Q: The target is a DUF4280 domain-containing protein from Paenibacillus, possibly just one domain of it: MKATYVVRGTPIRCSCGSAPDVLNLPSSHGVTVKEQPLLNITDCTVGKNIISFGSCNNPNNPGAKEEITTTSWFFFTSTTEIDKAANGMLPCQPVFEPGTRWMQDKEDVLVGGEPVLTEKATLVCKWGGIILMDKKG

The starting design is a 77-residue minibinder: NSNAEMIKAMSIRMLRRVIRILQRILEIYDEMIDDLDPDDPDDKRERIILEQMRELTELDLEYVRSVLAEKEAAAAQ

Predicted structure:
Amino acid sequence: MKATYVVRGTPIRCSCGSAPDVLNLPSSHGVTVKEQPLLNITDCTVGKNIISFGSCNNPNNPGAKEEITTTSWFFFTSTTEIDKAANGMLPCQPVFEPGTRWMQDKEDVLVGGEPVLTEKATLVCKWGGIILMDKKG
Amino acid sequence: NSNAEMIKAMSIRMLRRVIRILQRILEIYDEMIDDLDPDDPDDKRERIILEQMRELTELDLEYVRSVLAEKEAAAAQ
């Protein structure tokens, strides 16, 4: 079964994210469908193609917890641990290892010399989130 | 602890002033907490800090009140 090809502006979500985002493509690979540029499997660069999914709720994120120490005016000190991931306080900052590509079934159609990105592709953030096309859009 | 020695050495008049100051500080914490946006991640963190500072300041207040009560009892004898 052939999958639908992905264009600039296609909605995406992260399994650990608080909000959806869209796929960005600042410079077209030179292939369009109805004047919308197609993406390929290399289009997974943070700050270029993928920006942020709001906040991250994954407890394995290194920023998931914070210790805070406070001292009263005269005598008392207390230390508390804040679960930033569980409380929506941890901004989503996705990270991918160098050489990361979208994972999908083999696709023979090329865009910019690389397999075209399809709607069934997935991507895994270093912090454990699974990034998917958001078909509700 | 030098703060405890300082508080115990204070006059009844000075202890009452410290109590009024701590009560005003608690009111300021309440005002700051009330002004926070509960949906802003930075303000969620700020709320936790302010509530902890407020709780610790209430403990300070309880201590100063206990010292005042001892001095008032001693002065009444």

Where do they meet?

A: The binder's three helices gather around a target loop carrying Ser72, Trp73, Phe74, Phe75 and Phe76. The third helix continues along the target's strands, past Thr70, Ser78, Ile68, Ile82 and Glu66, toward Met89. All structures and outcomes here are model predictions, untested by experiment. Each round makes mutations in the template, the best binder so far.

Q: Could Gln52Asn with Asp60Ala weaken the interaction with the target?

A: Yes, it likely weakens it greatly. In the template, Gln52 hydrogen-bonds to the target's Thr70 and Ser78, while Asp60 bonds to target Ser72 and the backbone of Trp73, Phe74 and Phe75. The variant has no reliable placement. Asparagine has less reach and alanine's side chain cannot hydrogen-bond, so either could be responsible.

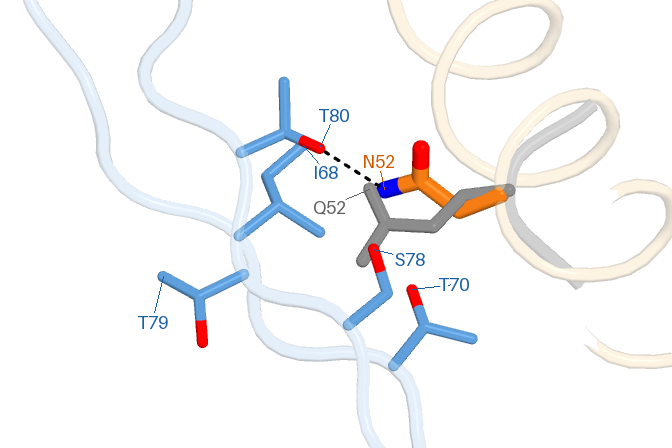
Gln52Asn near Thr70, Ser78 and Thr80, with the old side chain gray, the new one orange and target residues blue. The close-ups each come from a single predicted structure, whose polar contacts are dashed; some don't hold up in repeat predictions, and the text doesn't count them.

Q: Does the Ile48Ala, Asp60Phe variant represent an improvement in binding?

A: No, a large predicted regression, with no dependable docking. Alanine trims the side chain that rests on the target's Ile82. Phenylalanine might seem suited to an aromatic loop, but it cannot accept hydrogen bonds from the loop's backbone as Asp60 does.

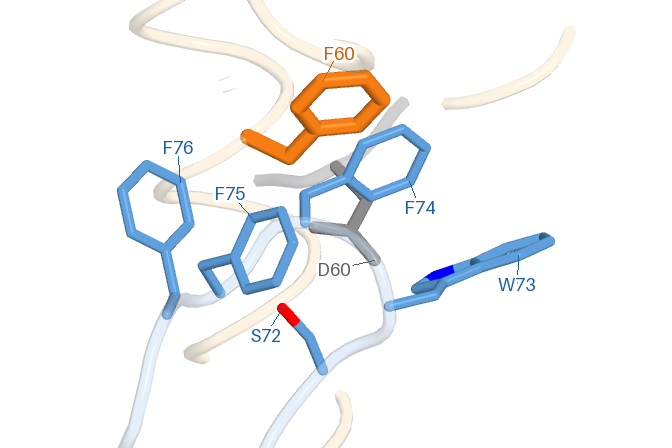
Asp60Phe beside the target loop from Ser72 to Phe76.

Q: Does the binder bind better with Lys44Arg and Leu56Pro?

A: No, it is predicted to bind far worse, and its position becomes uncertain. Lys44 touches the target's Met89 and bonds to the Asn87 backbone. Leu56 nestles among target residues Thr70 to Ser72 and Phe76 to Ser78. Arginine keeps the charge, whereas proline disrupts helices, making it the likelier culprit.

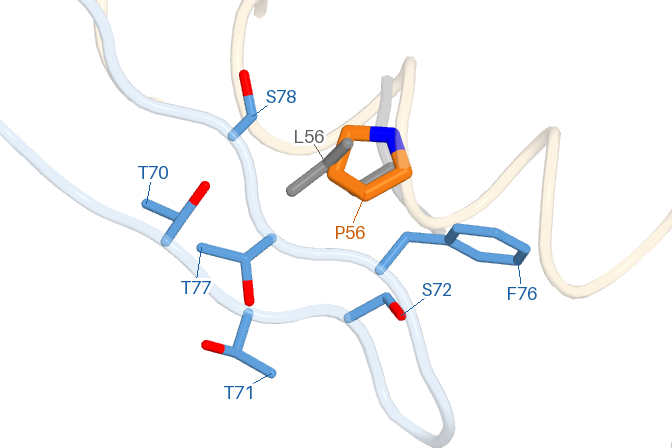
Leu56Pro among target residues Thr70 to Ser72 and Phe76 to Ser78.

Q: Could Ile25Val with Asp60Glu weaken the interaction?

A: Yes, it likely does. Val25 still touches the target's Trp73, and Glu60 keeps the aspartate's hydrogen bonds. However, the binder's Tyr29 and Thr57 lose hold of Trp73, and its Ile7 leaves target Phe75. The longer glutamate may displace the loop, though the smaller valine could contribute.

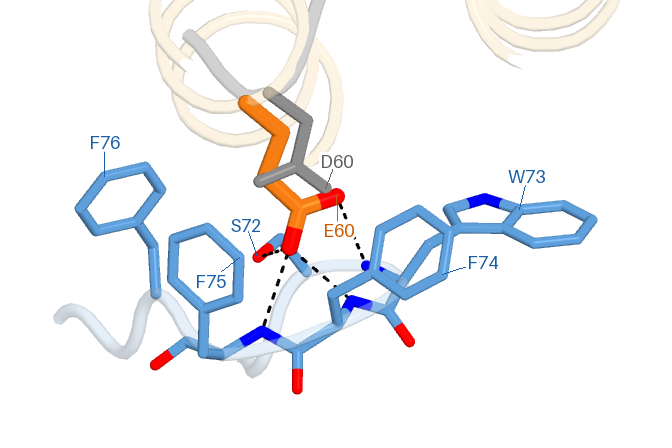
Asp60Glu next to target Ser72, Trp73 and Phe74 to Phe76.

Q: Is the Ile25Leu, Thr57Trp variant an improvement?

A: No, a predicted regression. Both original residues lie against the target's Trp73. A bulky tryptophan and a reshaped neighbor could crowd that ring, but the modelled complex is too uncertain to confirm it.

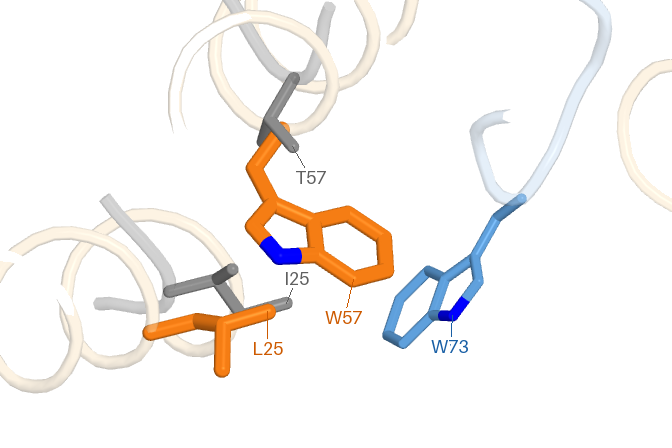
Thr57Trp and Ile25Leu around target Trp73.

Q: Does the binder bind better with Arg45Tyr and Gln52His?

A: No, worse in the predictions. Tyr45 trades the arginine's salt bridge with target Glu66 for a hydrogen bond and gains contact with Ile82 and Met89. His52 touches the target's Thr70 and Thr80 but loses the glutamine's hydrogen bonds. The binder's Lys44 also loses its bond, and Leu56 slips from target Thr71 and Phe76. These losses may outweigh the ring's gains.

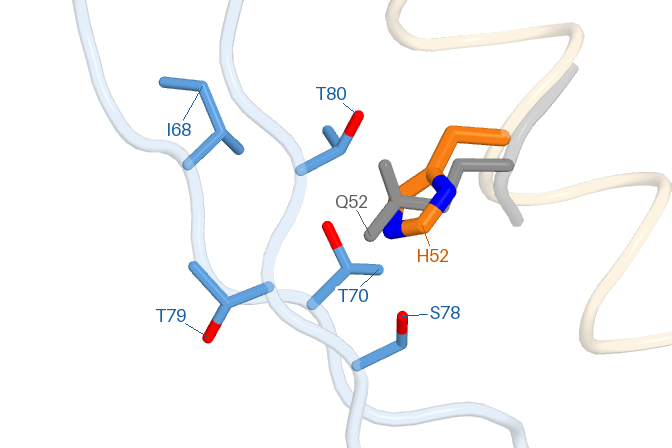
Gln52His near target Thr70, Ser78 and Thr80.

Q: Could Leu59Gly with Asp60Asn weaken the interaction?

A: Yes, probably by a lot, and no credible arrangement emerges. Glycine removes the side chain covering the target's Phe76 and tends to loosen helices. Asparagine keeps the aspartate's size but lacks its charge, which suits backbone NH groups. Either loss could matter.

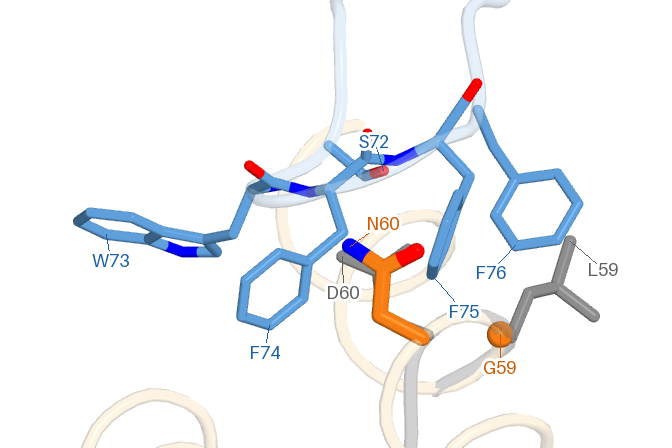
Asp60Asn and Leu59Gly, laid onto the earlier design's pose, beside target Ser72 to Phe76.

Q: Does the Arg45Phe, Gln52Glu variant improve binding?

A: Yes, a predicted improvement, and it becomes the template. Phe45 gives up the salt bridge and spreads across the target's Glu66, Ile68, Ile82, Lys84 and Met89, a partly greasy patch that plausibly suits a ring. Glu52 loses the bond to target Thr70 but still touches it and bonds to Ser78. The binder's Pro41 settles against target Ser55 and Pro91, while Lys44 loses its grip. Neither mutation can claim the gain alone.

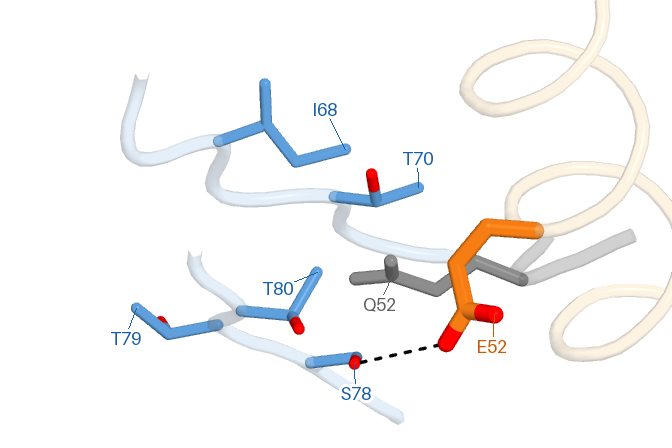
Gln52Glu near target Thr70, Ser78 and Thr80.

Q: Does the binder bind better with Thr57His?

A: Yes, the model expects better binding, so this is carried forward. Threonine only rests against the target's Trp73. Histidine also reaches Ser72 and hydrogen-bonds to the Trp73 backbone, suggesting that a compact polar ring suits this edge of the loop. The binder's Ile21 now meets Trp73, while its Leu22 leaves target Phe74.

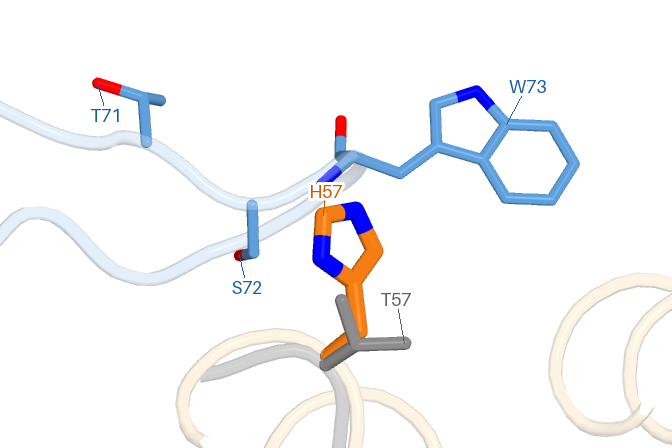
Thr57His beside target Thr71, Ser72 and Trp73.

Q: Could Arg65Gln weaken the interaction?

A: Unlikely; it should stay similar. Neither side chain keeps contact with the target, which probably explains why the lost charge matters little. The template keeps Arg65.

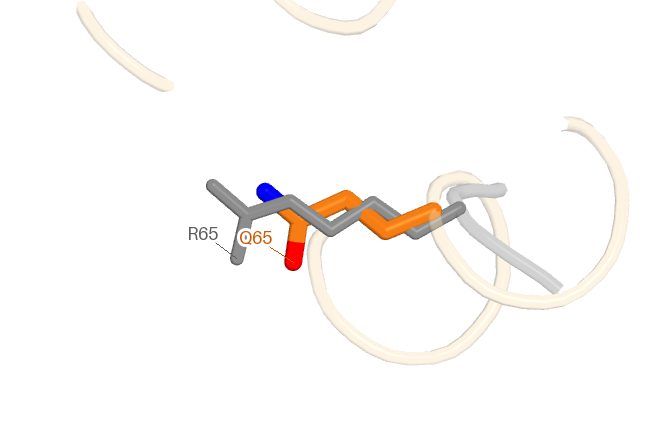
Arg65Gln, with no target residue close enough to be drawn.

Q: Is the Phe45Arg, His57Thr variant an improvement?

A: No, a large predicted regression. Arg45 recovers the salt bridge with target Glu66 but abandons the wider patch, and Thr57 cannot keep the bond to the Trp73 backbone. The binder's Ile21 and Leu22 also leave that tryptophan. Glu52 remains, so it apparently cannot sustain the gains by itself.

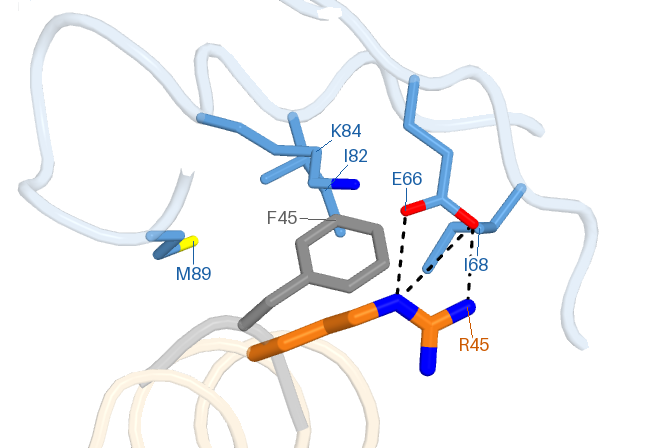
Phe45Arg facing target Glu66, Ile68, Ile82, Lys84 and Met89.

Q: Does the binder bind better with Leu56Tyr and Asp60Glu?

A: No, it is expected to do far worse, with no trustworthy fit. Both mutations enlarge residues already seated closely against the target, Leu56 at the loop's base and Asp60 along its backbone. Crowding is a reasonable guess.

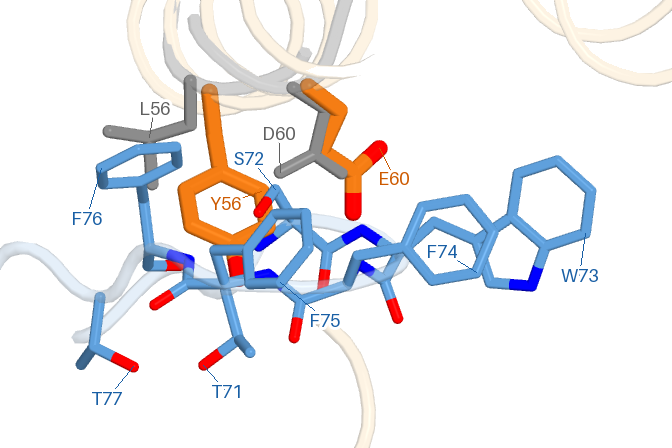
Leu56Tyr and Asp60Glu, laid onto the earlier design's pose, by target Thr71 to Thr77.

Q: Could Leu59Ile weaken the interaction?

A: Yes, it likely weakens it sharply, leaving the docking unresolved. Leu59 leans on the target's Phe76. Isoleucine is similarly greasy but branches nearer the backbone, which may spoil the fit or strain the helix. That single contact does not readily explain so large an effect.

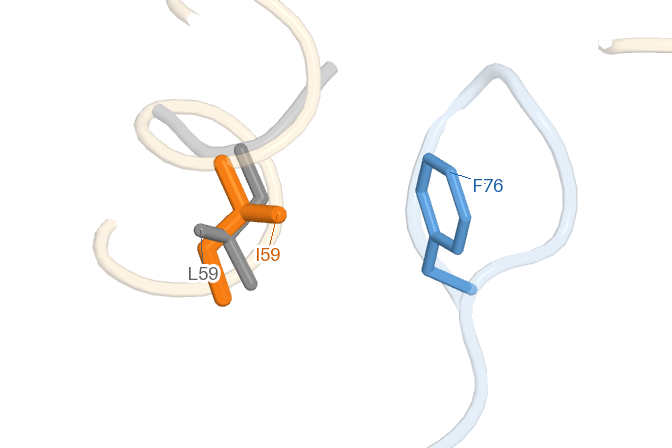
Leu59Ile beside target Phe76.

Q: Does the Phe45Trp, Leu59Glu variant improve binding?

A: No, a steep predicted regression, without a convincing bound structure. Tryptophan may be too large for the patch around the target's Ile68 and Ile82, and glutamate puts a charge where leucine covers target Phe76. Since position 59 is sensitive on its own, tryptophan need not be at fault.

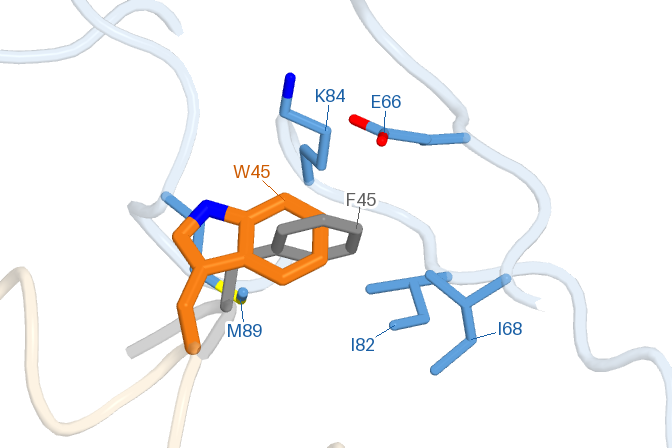
Phe45Trp facing target Glu66, Ile68, Ile82, Lys84 and Met89.

Q: Does the binder bind better with Lys44Glu and Tyr63Leu?

A: No, far worse according to the model. Lys44 only grazes the target around Met89, as does Glu44. Leu63 keeps the tyrosine's contact with target Phe75 and adds Phe76, but the binder's Pro41 loses target Ser55, Met89 and Pro91. The charge reversal may unsettle that end of the helix, or the aromatic ring at 63 may be missed.

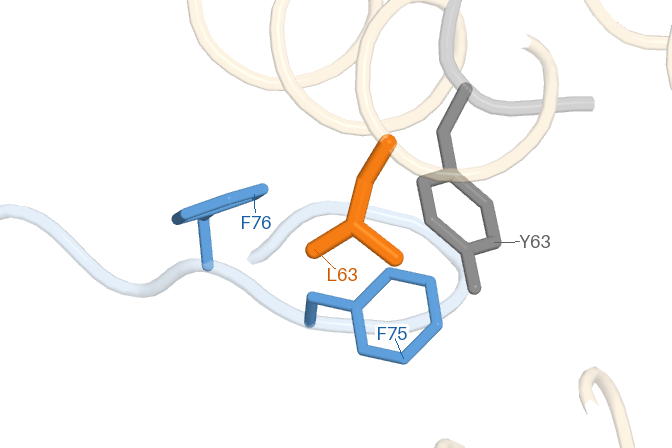
Tyr63Leu next to target Phe75 and Phe76.

Q: Could Asp60Ser weaken the interaction?

A: Yes, it likely weakens it severely, and the binder no longer docks reliably. This mutation isolates position 60. Serine's short, neutral hydroxyl presumably cannot replace a carboxylate that bonds to the target's Ser72 and the backbone of Trp73 through Phe75 at once.

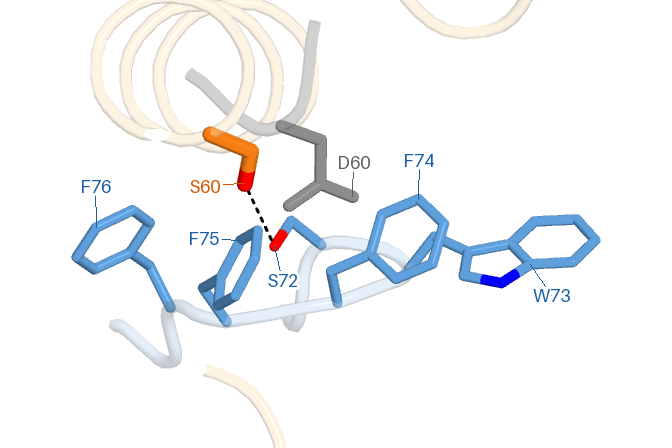
Asp60Ser beside the target loop from Ser72 to Phe76.

Q: Is the Ser66Gly variant an improvement?

A: No; predicted binding is neither better nor worse. The binder's position 66 has no lasting contact with the target either way, and the helix seems to tolerate glycine here. The template stays unchanged.

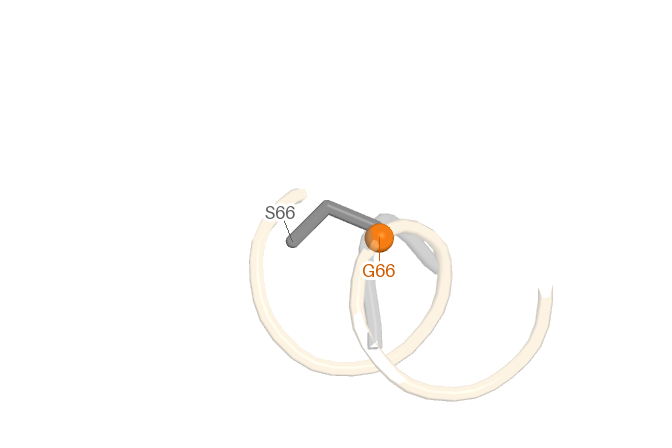
Ser66Gly, with no target residue near enough to be drawn.

Q: Does the binder bind better with Ile25Ala and Ile48Val?

A: Yes, it is predicted to bind better and becomes the template. Both side chains shrink yet keep their partners: the target's Trp73 for Ala25, and Ile82 and Met89 for Val48. The binder's His57 gains a hydrogen bond to the Trp73 side chain. Alanine may give that ring room to settle, though its share cannot be separated from valine's.

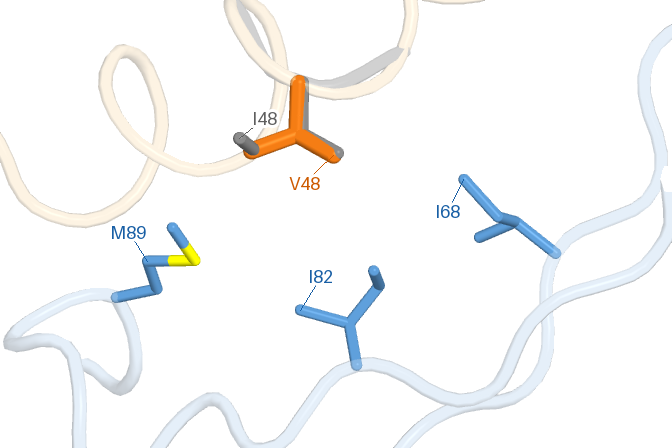
Ile48Val near target Ile68, Ile82 and Met89.

Q: Could Ile21Leu weaken the interaction?

A: Unlikely; it should stay similar. Both residues lie against the target's Trp73, so either greasy shape seems to serve. The template keeps Ile21.

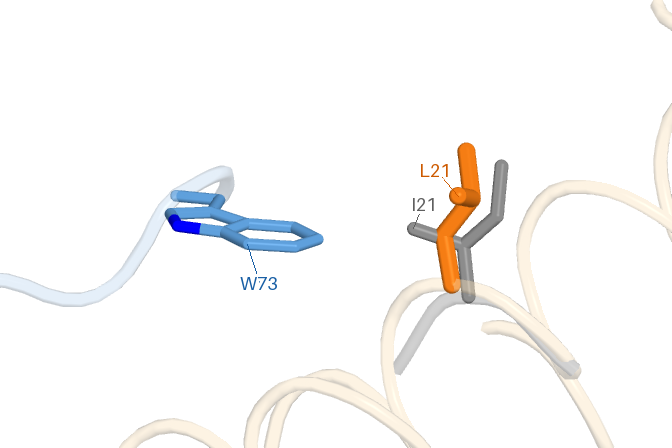
Ile21Leu beside target Trp73.

Q: Which design comes out best?

A: The one carrying Ile25Ala, Arg45Phe, Ile48Val, Gln52Glu and Thr57His. It is predicted to bind far better than the start, with a confidently modelled interface.

Its sequence is: NSNAEMIKAMSIRMLRRVIRILQRALEIYDEMIDDLDPDDPDDKFERVILEEMRELHELDLEYVRSVLAEKEAAAAQ

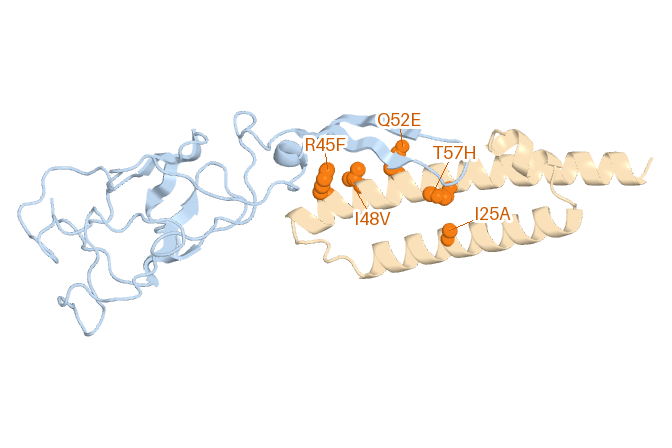
The whole final complex, target pale blue and binder pale orange, with side chains that differ from the start as orange spheres.

Q: What does this target want from a binder?

A: The predictions favor holding its aromatic loop by both backbone and rings. On the binder, that means Asp60 for the backbone hydrogen bonds, His57 bonding to target Trp73, and Leu56 at the loop's base. Leu59 covers target Phe76 and Tyr63 meets Phe75, while the binder's Asn3, Met6, Ile7 and Val18 surround Phe74. Nonpolar residues at 21, 22 and 25 cradle Trp73, with alanine enough at 25.

Along the strands, the favored combinations put phenylalanine at binder position 45 and valine at 48 over the patch around target Ile82 and Met89, with glutamate at 52 bonding to Ser78. These were introduced in paired mutations, so their individual worth is less certain.

The predictions argue most directly against replacing Asp60 or Leu59, even with similar residues. From paired mutations, they also caution against proline or tyrosine at 56, tryptophan at 57, and combining Glu44 with Leu63. Binder positions 65 and 66, away from the target, appear to offer little gain.